# Mutating a minibinder against a DUF2744 protein

The target is a DUF2744 domain-containing protein from Antrihabitans stalagmiti, or possibly one domain of it. Its site combines helices bearing both hydrophobic and charged side chains with an N-terminal loop and a proline-rich loop. The binder has 93 residues and three helices.

Target sequence: MMAAEDKGLPVRELCNLDDPEEMFLWALLGLDDVNGAQVMVSFDHLRTISKRIFEVGGRLVADPVIKYRPPIAAPLTPFDGHGSWVSVDEPDPERDPLSETLAQMKPHVLKAVVDRTREEHPEWWD

Starting binder: SPQYLEDVFQLLALAQVILQMAMGETDPEKKRKGLLILKILLELVKELIEAKIASDDPDETPEEKAMNIKMGKQGAKQIQNYINVVEEKLRNQ

This is the structural model for those sequences.
């Protein structure tokens, strides 16, 4: 069984809510400290937190009232995963995350990506 | 110095989008290509972190330099762990 983070950002829909390590994993995305600064924790650490909450008797008993909205260009892990928690009643924006991410990239960063793909996979460029 | 962090941030942001697309992809050939692109992005991030570790910043104290090297090595190790996961997914395709 693949871990939720192997399927993408471990939002609620990707988590196995019967697994103590995943029951609360999604709820721990976008952590800030008391000053609002990003807290950098690995998914392994977040799974440990989820499991502890389960072991002290924590359970999901009601539908959530807020949902996680990833930033436009969310990183793979909590290094820079500073999305926001919004009301479940807020409509999801119509987005094209790939186009939006590419449009924000600095030319030298994009060039580095393109150059590496040409070097490693020249067959993609025929 | 903040430009290196911005470059890392942009690569990670693209990597997250590519990961989400690859995980939702049902066509094995497109999924494989997505995972290969993801691996390239993660390798570029690791290279930037390692270049930052190797650089000298004359405005850093020795204590600041030691902490920045420690944090950079931890970050590079975590990126390598993600690369290893992607490689395992490619082998199991």
């Amino acid at each position: 069984m693949m871990a939720a983070e192997d399927k993408g950002l471990p939002v609620r829909e990707l988590c196995n809510l019967d697994d103590p390590e995943e029951m609360f994993l999604w709820a721990l995305l976008g952590l800030d400290d008391v000053n609002g600064a990003q807290v950098m924790v690995s998914f392994d650490h977040l799974r440990t937190i989820s499991k502890r909450i389960f072991e002290v008797g924590g359970r999901l008993v009601a539908d959530p009232v807020i949902k996680y909205r990833p930033p436009i260009a969310a990183p793979l892990t909590p290094f820079d995963g500073h999305g926001s928690w919004v009301s479940v009643d807020e409509p999801d924006p119509e987005r094209d995350p790939l186009s939006e991410t590419l449009a924000q990239m600095k030319p030298h960063v994009l060039k580095a990506v393109v150059d590496r793909t040409r070097e490693e996979h020249p067959e993609w460029w025929d | 110095s903040p430009q290196y962090l911005e470059d890392v941030f942009q690569l990670l942001a693209l990597a997250q989008v590519i990961l989400q697309m690859a995980m939702g992809e049902t066509d094995p050939e497109k999924k494989r290509k997505g995972l290969l692109i993801l691996k390239i992005l993660l390798e570029l991030v690791k290279e930037l972190i390692e270049a930052k570790i190797a650089s000298d910043d004359p405005d850093e104290t020795p204590e600041e330099k030691a902490m920045n090297i420690k944090m950079g090595k931890q970050g590079a190790k975590q990126i390598q762990n993600y690369i290893n996961v992607v490689e395992e997914k490619l082998r199991n395709q």

All structures and binding outcomes here are computed by a model, not measured. Each variant is made from, and compared with, the working design, the best one so far. Mutations always refer to the binder.

## 1. E6D, F9L, L12F, V17R

On helix 1, binder E6 pairs with target K106, F9 touches target D80, L12 has no steady partner, and V17 meets target P97 and L98. The variant scores level with the working design and is not kept. D6 retains the salt bridge, L9 meets target K7 and P75, F12 reaches target G8 and L9, and R17 hydrogen-bonds to the target P70 backbone, all without net benefit.

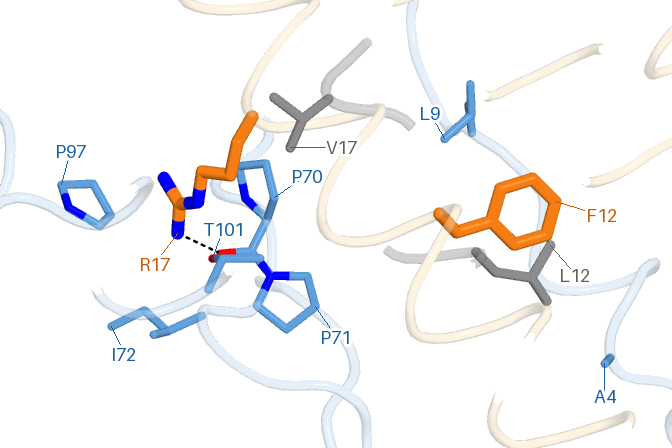
V17R and L12F near target L9, P70 and P97, with old side chains gray, new ones orange and target residues blue. Only one of the repeated predictions is pictured each time, with dashes for its possible hydrogen bonds; the text counts only contacts that most of the models share.

## 2. Q10F, Q16L, L36K, L41M

Binder Q10 hydrogen-bonds to the backbone of target Q104 and K106, and Q16 grazes target L9. On helix 2, L36 rests against target H121 and W124, and L41 against target V113. The variant is predicted to bind far more weakly, with no reliable placement. Phenylalanine cannot make glutamine's hydrogen bonds, and lysine brings charge to an aromatic patch; either may contribute.

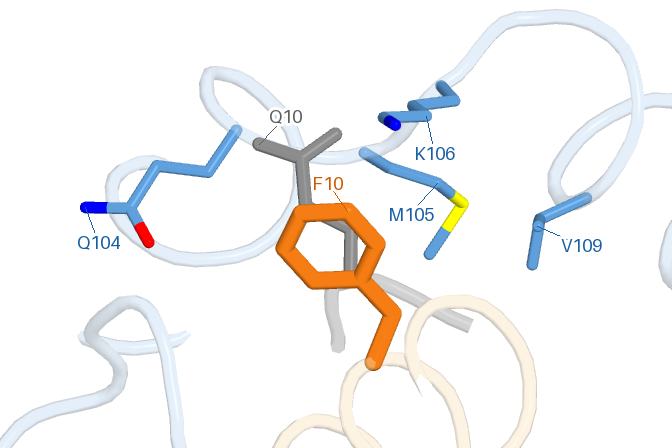
Q10F beside target Q104, M105 and K106.

## 3. L14F, E47Q

Binder L14 sits against target T101, L102 and M105, while E47 forms a salt bridge with target R116. These mutations are predicted to diminish binding. The binder shifts, F14 adds target L98, and Q47 hydrogen-bonds to R116, whose salt bridge passes to binder E43. The ring's bulk or the lost charge could be responsible.

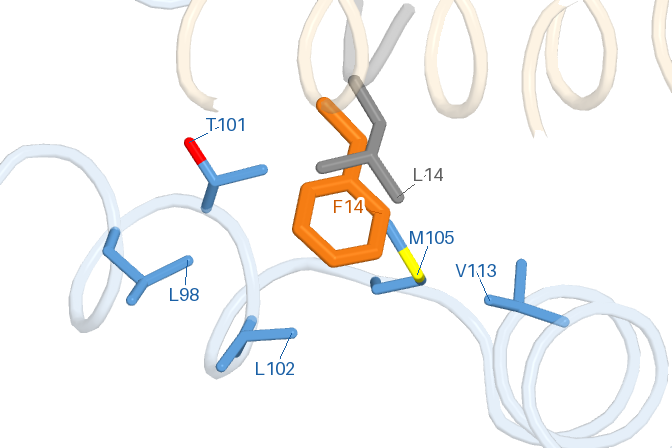
L14F among target L98, T101, L102 and M105.

## 4. Q10S, K89I

Binder Q10 bonds to the backbone around target M105, and K89, on helix 3, touches target D6. Predicted binding is essentially unchanged, so the working design stands. The binder shifts, S10 only brushes target M105 and V109, and I89 has no lasting partner. The glutamine's hydrogen bonds appear dispensable here.

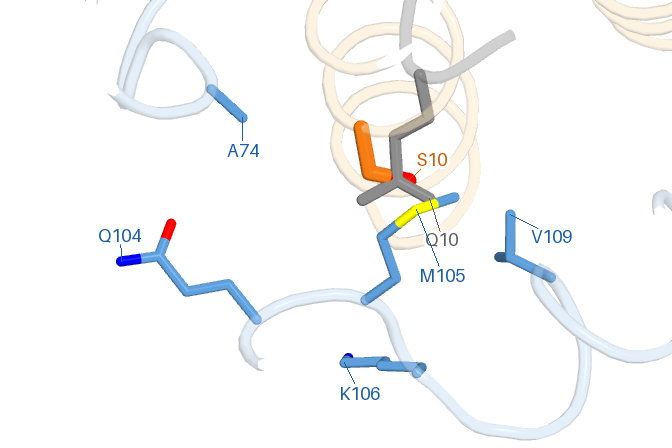
Q10S near target M105, K106 and V109.

## 5. L44V, E47K

Binder L44 contacts target V113, one turn from the bridge between E47 and target R116. The variant scores below the working design. In a shifted arrangement, V44 meets target A112 and R116, K47 has no stable contact, and binder E43 takes over the bridge. Lysine is probably a poor neighbour for arginine, although the shorter valine may also matter.

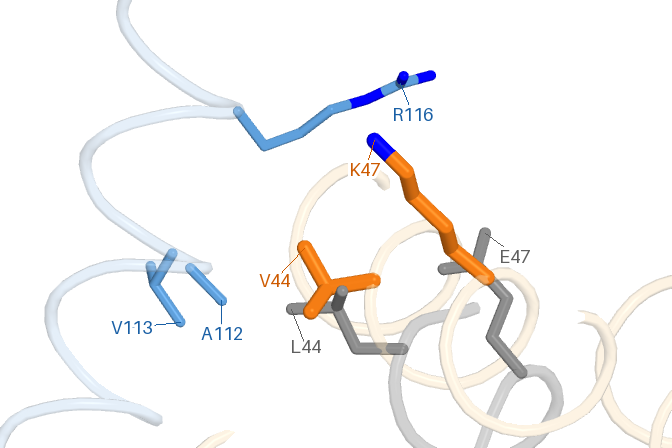
L44V and E47K opposite target A112, V113 and R116.

## 6. L14M, L36Q, L44F, K89A

Binder L14, L36 and L44 lie along the target helices near M105, W124 and V113 respectively, and K89 touches target D6. By the model, this variant is much less likely to bind, and its position is uncertain. Changing three leucines together plausibly disrupts the hydrophobic fit, but none can be singled out.

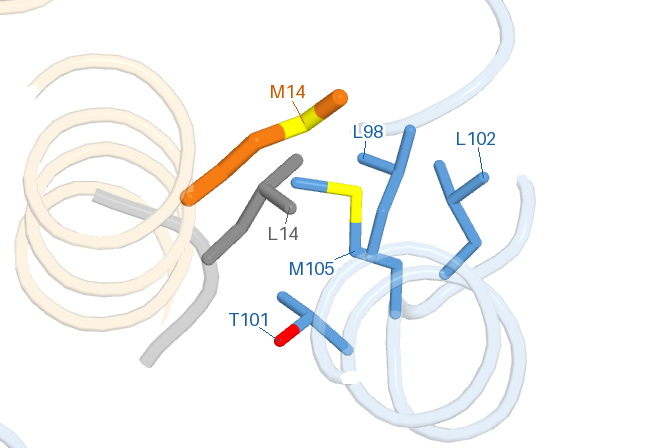
L14M facing target L98, T101, L102 and M105.

## 7. F9D, I40L, M71N, K77R

Binder F9 touches target D80, and I40 lies against target R116, T117 and E120. M71 and K77 have no steady partners. The mutations are predicted to boost binding, and all four enter the working design.

As the binder shifts, D9 forms a salt bridge with target K7 and touches target P75. Binder L5, V8 and L12 also reach K7, and N71 meets target E5. L40 keeps target R116 and T117, while R77 remains unpartnered. A better hold on the target's N-terminal loop is a likely explanation, though no mutation is tested alone.

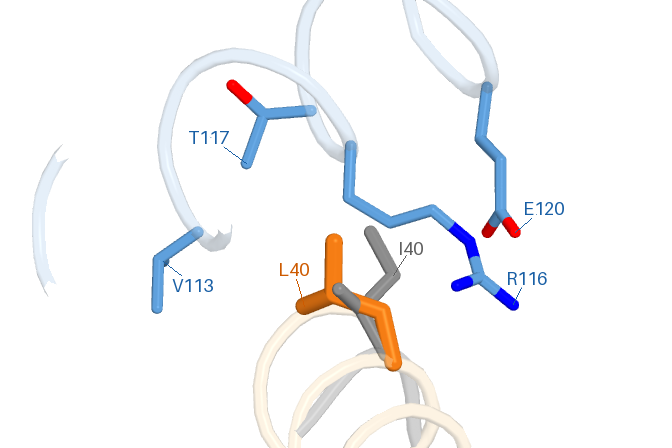
I40L near target R116, T117 and E120, with the old binder laid onto the new pose.

## 8. K33F, L40I, L41Y, E43Y

Along helix 2, binder K33 touches target W124, L40 meets target R116 and T117, L41 meets target V113, and E43 now pairs with R116. The variant scores far below the working design and cannot be placed reliably. Isoleucine was already tolerated at 40, so crowding by three new rings or the lost salt bridge seems more likely.

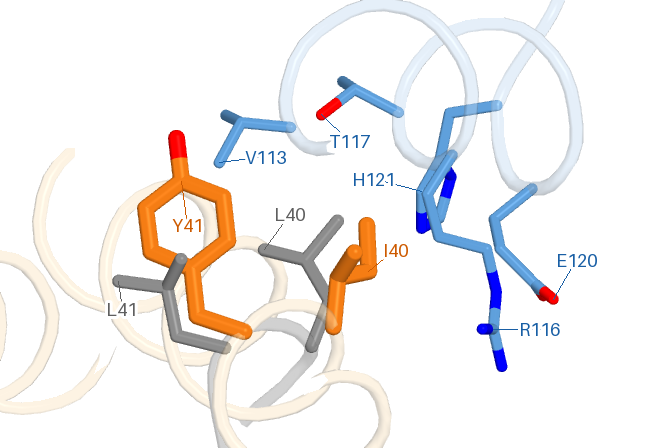
L40I and L41Y along target V113, R116 and T117.

## 9. V8W, I37T

Binder V8 contacts target K7, and I37 contacts target W124. The pair is predicted to bind more weakly. W8 meets target A4 instead, T37 hardly reaches W124, and binder L5 loses K7. Bulk may unsettle the loop, while the smaller, polar threonine covers tryptophan less well.

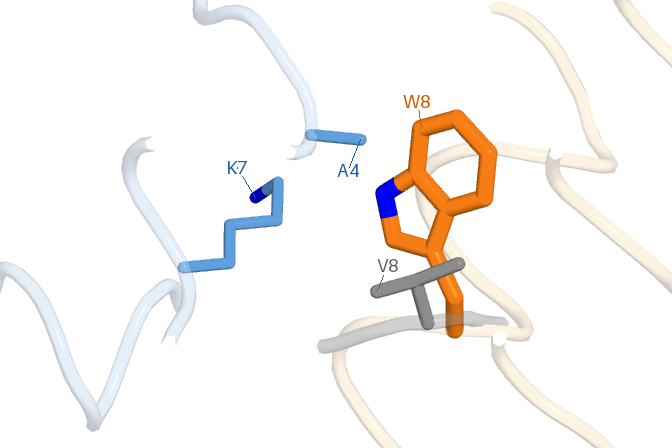
V8W beside target A4 and K7.

## 10. V17W, V85W

Binder V17 lies against target P97 and L98, and V85 against target L14. Two tryptophans are predicted to diminish binding sharply. W17 hydrogen-bonds to target T101 and the target I72 backbone, but the binder shifts, W85 finds no steady partner, and binder residues 5, 8 and 9 stop resting against target K7. Rigid rings may displace the binder, whereas flexible arginine was accommodated at 17.

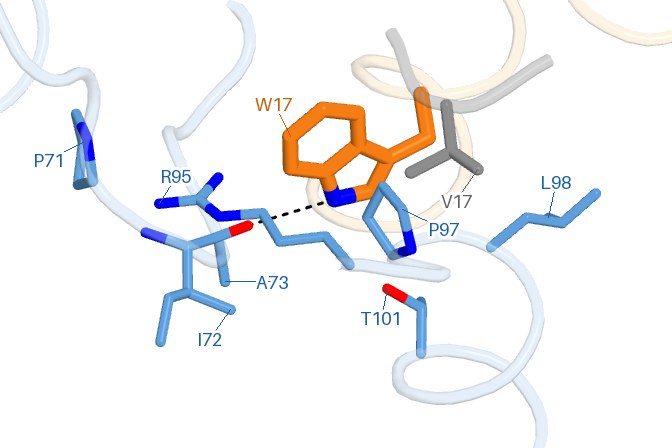
V17W among target I72, P97, L98 and T101.

## 11. D7Y, V17T, I37W, Q74H

Binder D7 pairs with target K106 and hydrogen-bonds to target H108. V17 meets target P97 and L98, I37 meets target W124, and Q74 hydrogen-bonds to target D44. Binding becomes much less likely, by the model, and no dependable arrangement emerges. Losing aspartate's charge beside K106 is one plausible cause among several.

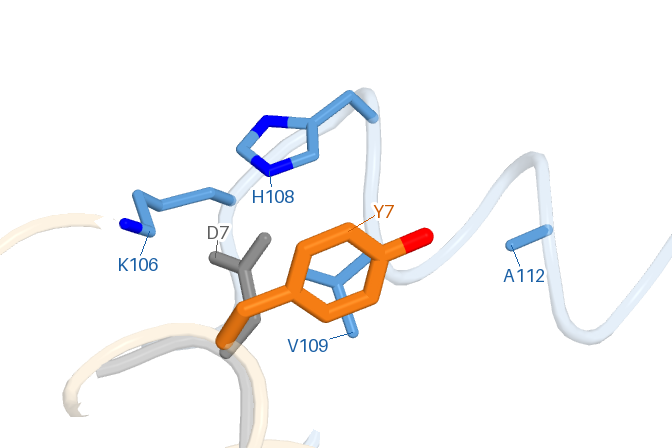
D7Y near target K106, H108 and V109, with the variant laid onto the earlier design's pose.

## 12. V17A, Y82Q

Binder V17 touches target P97 and L98. Y82 spans target G8, L9, P10 and L14 and hydrogen-bonds to the L9 backbone. The variant is predicted to bind more tightly and becomes the working design.

A17 keeps both partners, and Q82 keeps G8, L9 and the hydrogen bond. Binder Q16 gains a bond to the target P71 backbone, binder I18 reaches target L98, and binder N71 bonds backbone to backbone with target E5, although some contact with target K7 is lost. Smaller side chains may let their neighbours settle closer.

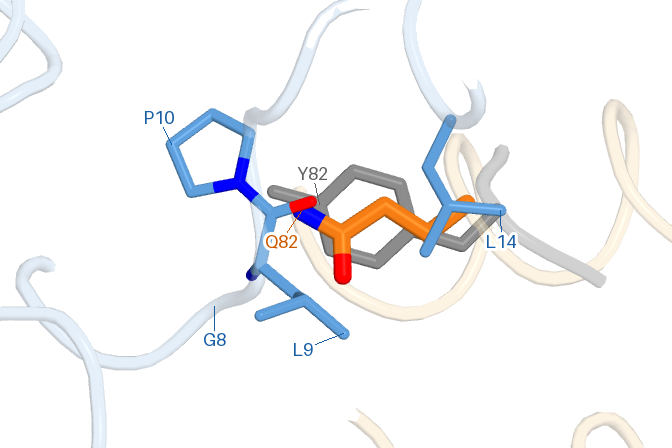
Y82Q beside target G8, L9, P10 and L14.

## 13. E6D, L12K, E47A, Q74S

Binder E6 and E47 pair with target K106 and R116 respectively, L12 touches target K7 and G8, and Q74 bonds to target D44. This combination scores below the working design. D6 and S74 scarcely reach their partners, A47 has none, and K12 moves to target L9 and T77. The bridge from binder D9 to K7 also disappears. The cost probably reflects these accumulated polar losses, since D6 kept its bridge in variant 1.

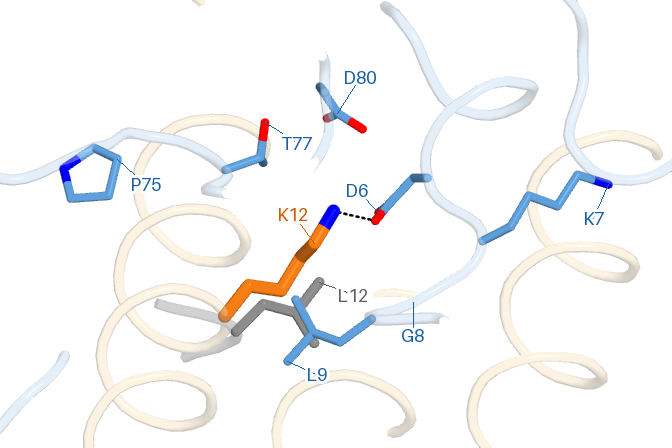
L12K near target K7, G8, L9 and T77.

## 14. N71D, Q82N

Binder N71 shares a backbone hydrogen bond with target E5, and Q82 bonds to the target L9 backbone. The model makes this variant less likely to bind. D71 keeps its bond but places a negative charge beside E5. N82 bonds to the backbone of target L9 and L14, while helix 1 loses contact with target G8, A74 and P75. Repulsion or the shorter amide may pull the fit out of line.

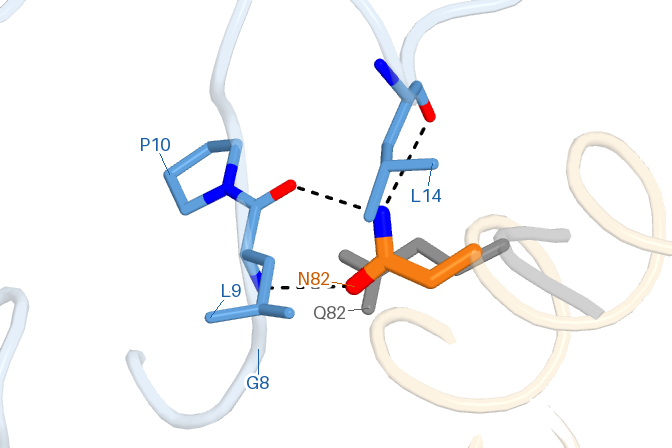
Q82N beside target G8, L9 and L14.

## 15. L19V, Q20E, N71M, G75A

Binder L19 touches target E13 and L14, and N71 bonds to target E5. Q20 skims target P70 and P97, and G75 skims target A4, E5 and K7. Predicted binding stays about the same, and the mutations are not kept. E20 gains a salt bridge with target R95, but V19 loses E13, and M71 touches target M1 and E5 without the backbone bond. A75 remains marginal. Gains and losses may cancel.

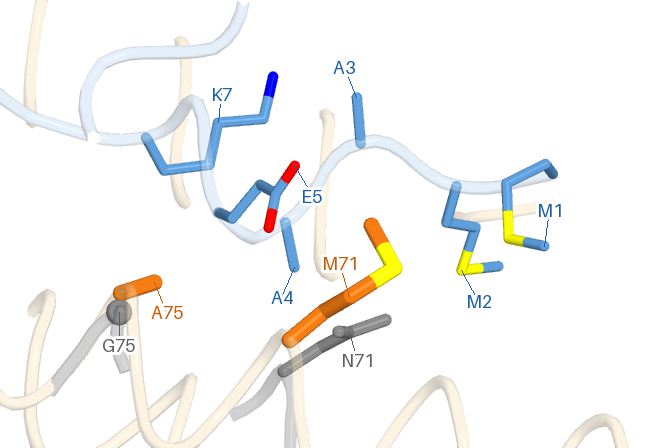
N71M and G75A near target M1, A4, E5 and K7.

## 16. E43M, Q74L, N81H, V85K

Binder E43 pairs with target R116, Q74 and N81 hydrogen-bond to target D44 and E22 respectively, and V85 lies against target L14, C15 and N16. The variant scores far below the working design. The binder shifts: M43 only grazes R116, L74 meets target M40 and F79, H81 is unpartnered, and K85 pairs with target D6. That new bridge apparently cannot replace helix 3's former anchors.

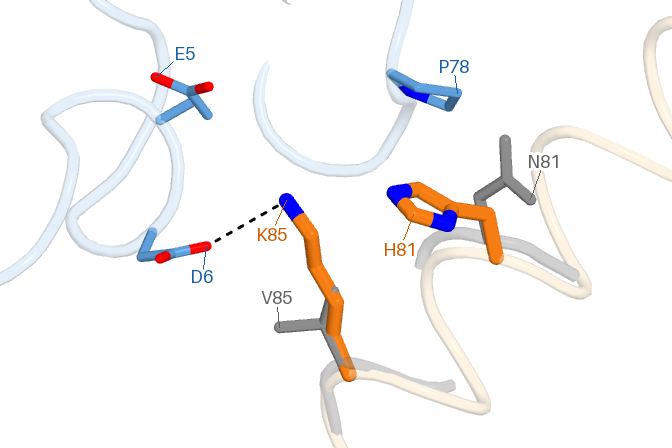
V85K and N81H near target E5, D6 and P78, with the old binder laid onto the new pose.

## 17. L38D, K89L

Binder L38 lightly touches target L14, and K89 now hydrogen-bonds to the target E13 backbone. A large drop in binding is predicted. Neither new residue has a steady partner, the binder shifts, and several contacts with target K7 vanish. Because isoleucine was tolerated at 89 in an earlier design, aspartate may be the greater problem, perhaps disturbing the binder's own packing.

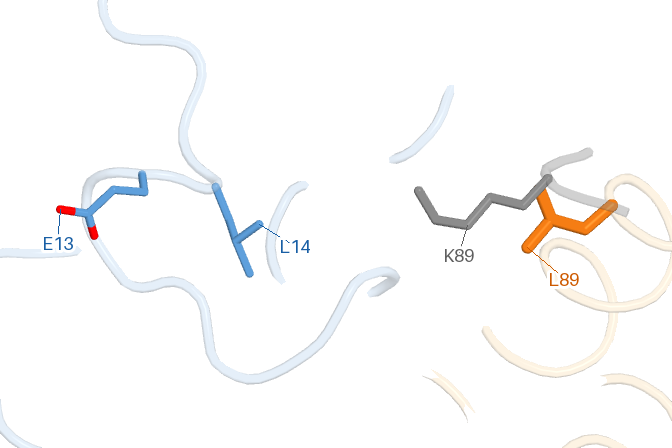
K89L near target E13 and L14.

## 18. D9P, L14E, L44Y, V85L

Binder D9 pairs with target K7, L14 meets target T101, L102 and M105, L44 meets target V113 and R116, and V85 meets target L14 to N16. The variant is far less likely to bind, by the model, which finds no convincing placement. Proline can disrupt a helix and glutamate suits a hydrophobic patch poorly, so several causes are possible.

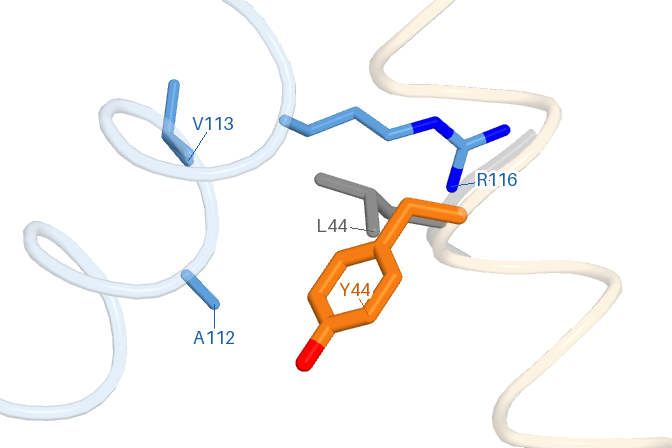
L44Y facing target A112, V113 and R116, with the variant laid onto the earlier design's pose.

## 19. L5R, Q10R, E43D, L44F

Binder L5 brushes target M2 and K7, Q10 bonds to the backbone of target Q104 and K106, E43 pairs with target R116, and L44 touches target V113 and R116. Much weaker binding is predicted. R5 sits near the like-charged K7, and R10 retains only Q104. D43 loses the bridge yet stays near acidic target E120, and F44 trades R116 for target A112. Poorer charge matching probably contributes.

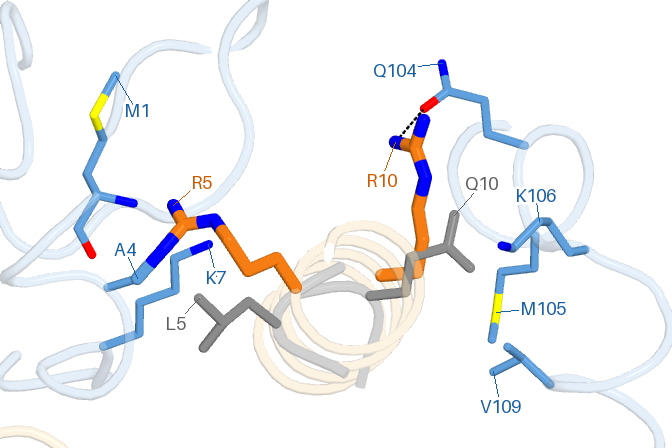
Q10R and L5R near target A4, K7, Q104 and K106.

## What the predictions favor

The best design is variant 12, carrying F9D, V17A, I40L, M71N, K77R and Y82Q. It scores far above the start, and its modelled interface is confident.

Final binder: SPQYLEDVDQLLALAQAILQMAMGETDPEKKRKGLLILKLLLELVKELIEAKIASDDPDETPEEKAMNIKNGKQGARQIQNQINVVEEKLRNQ

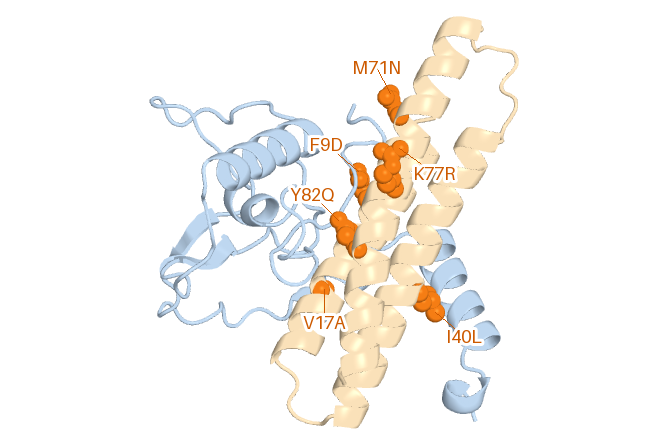
The final complex, with the target pale blue, the binder pale orange and side chains that differ from the start as orange spheres.

The predictions favor aliphatic side chains along the target helices: binder L11, L14, L41 and L44 against target L102, M105, V109 and V113, and binder L36 and I37 against target W124. Acidic residues complement the basic ones nearby, with binder E6 and D7 at target K106, binder D9 at target K7, and binder E43 and E47 at target R116.

On helix 3, neutral amides at 71, 74, 78, 81 and 82 hydrogen-bond to the target's N-terminal loop and to target D44 and R47, while binder V85 covers target L14 to N16. The best design has alanine at 17, and position 10 accepts glutamine or serine.

Most mutations come in groups, so individual effects remain inferences. With that caveat, the predictions argue against aromatic rings at binder positions 8, 10, 14, 17, 44 and 85, removing the acids facing target R116, placing like charges beside target E5 or K7, and putting polar side chains on the hydrophobic contacts.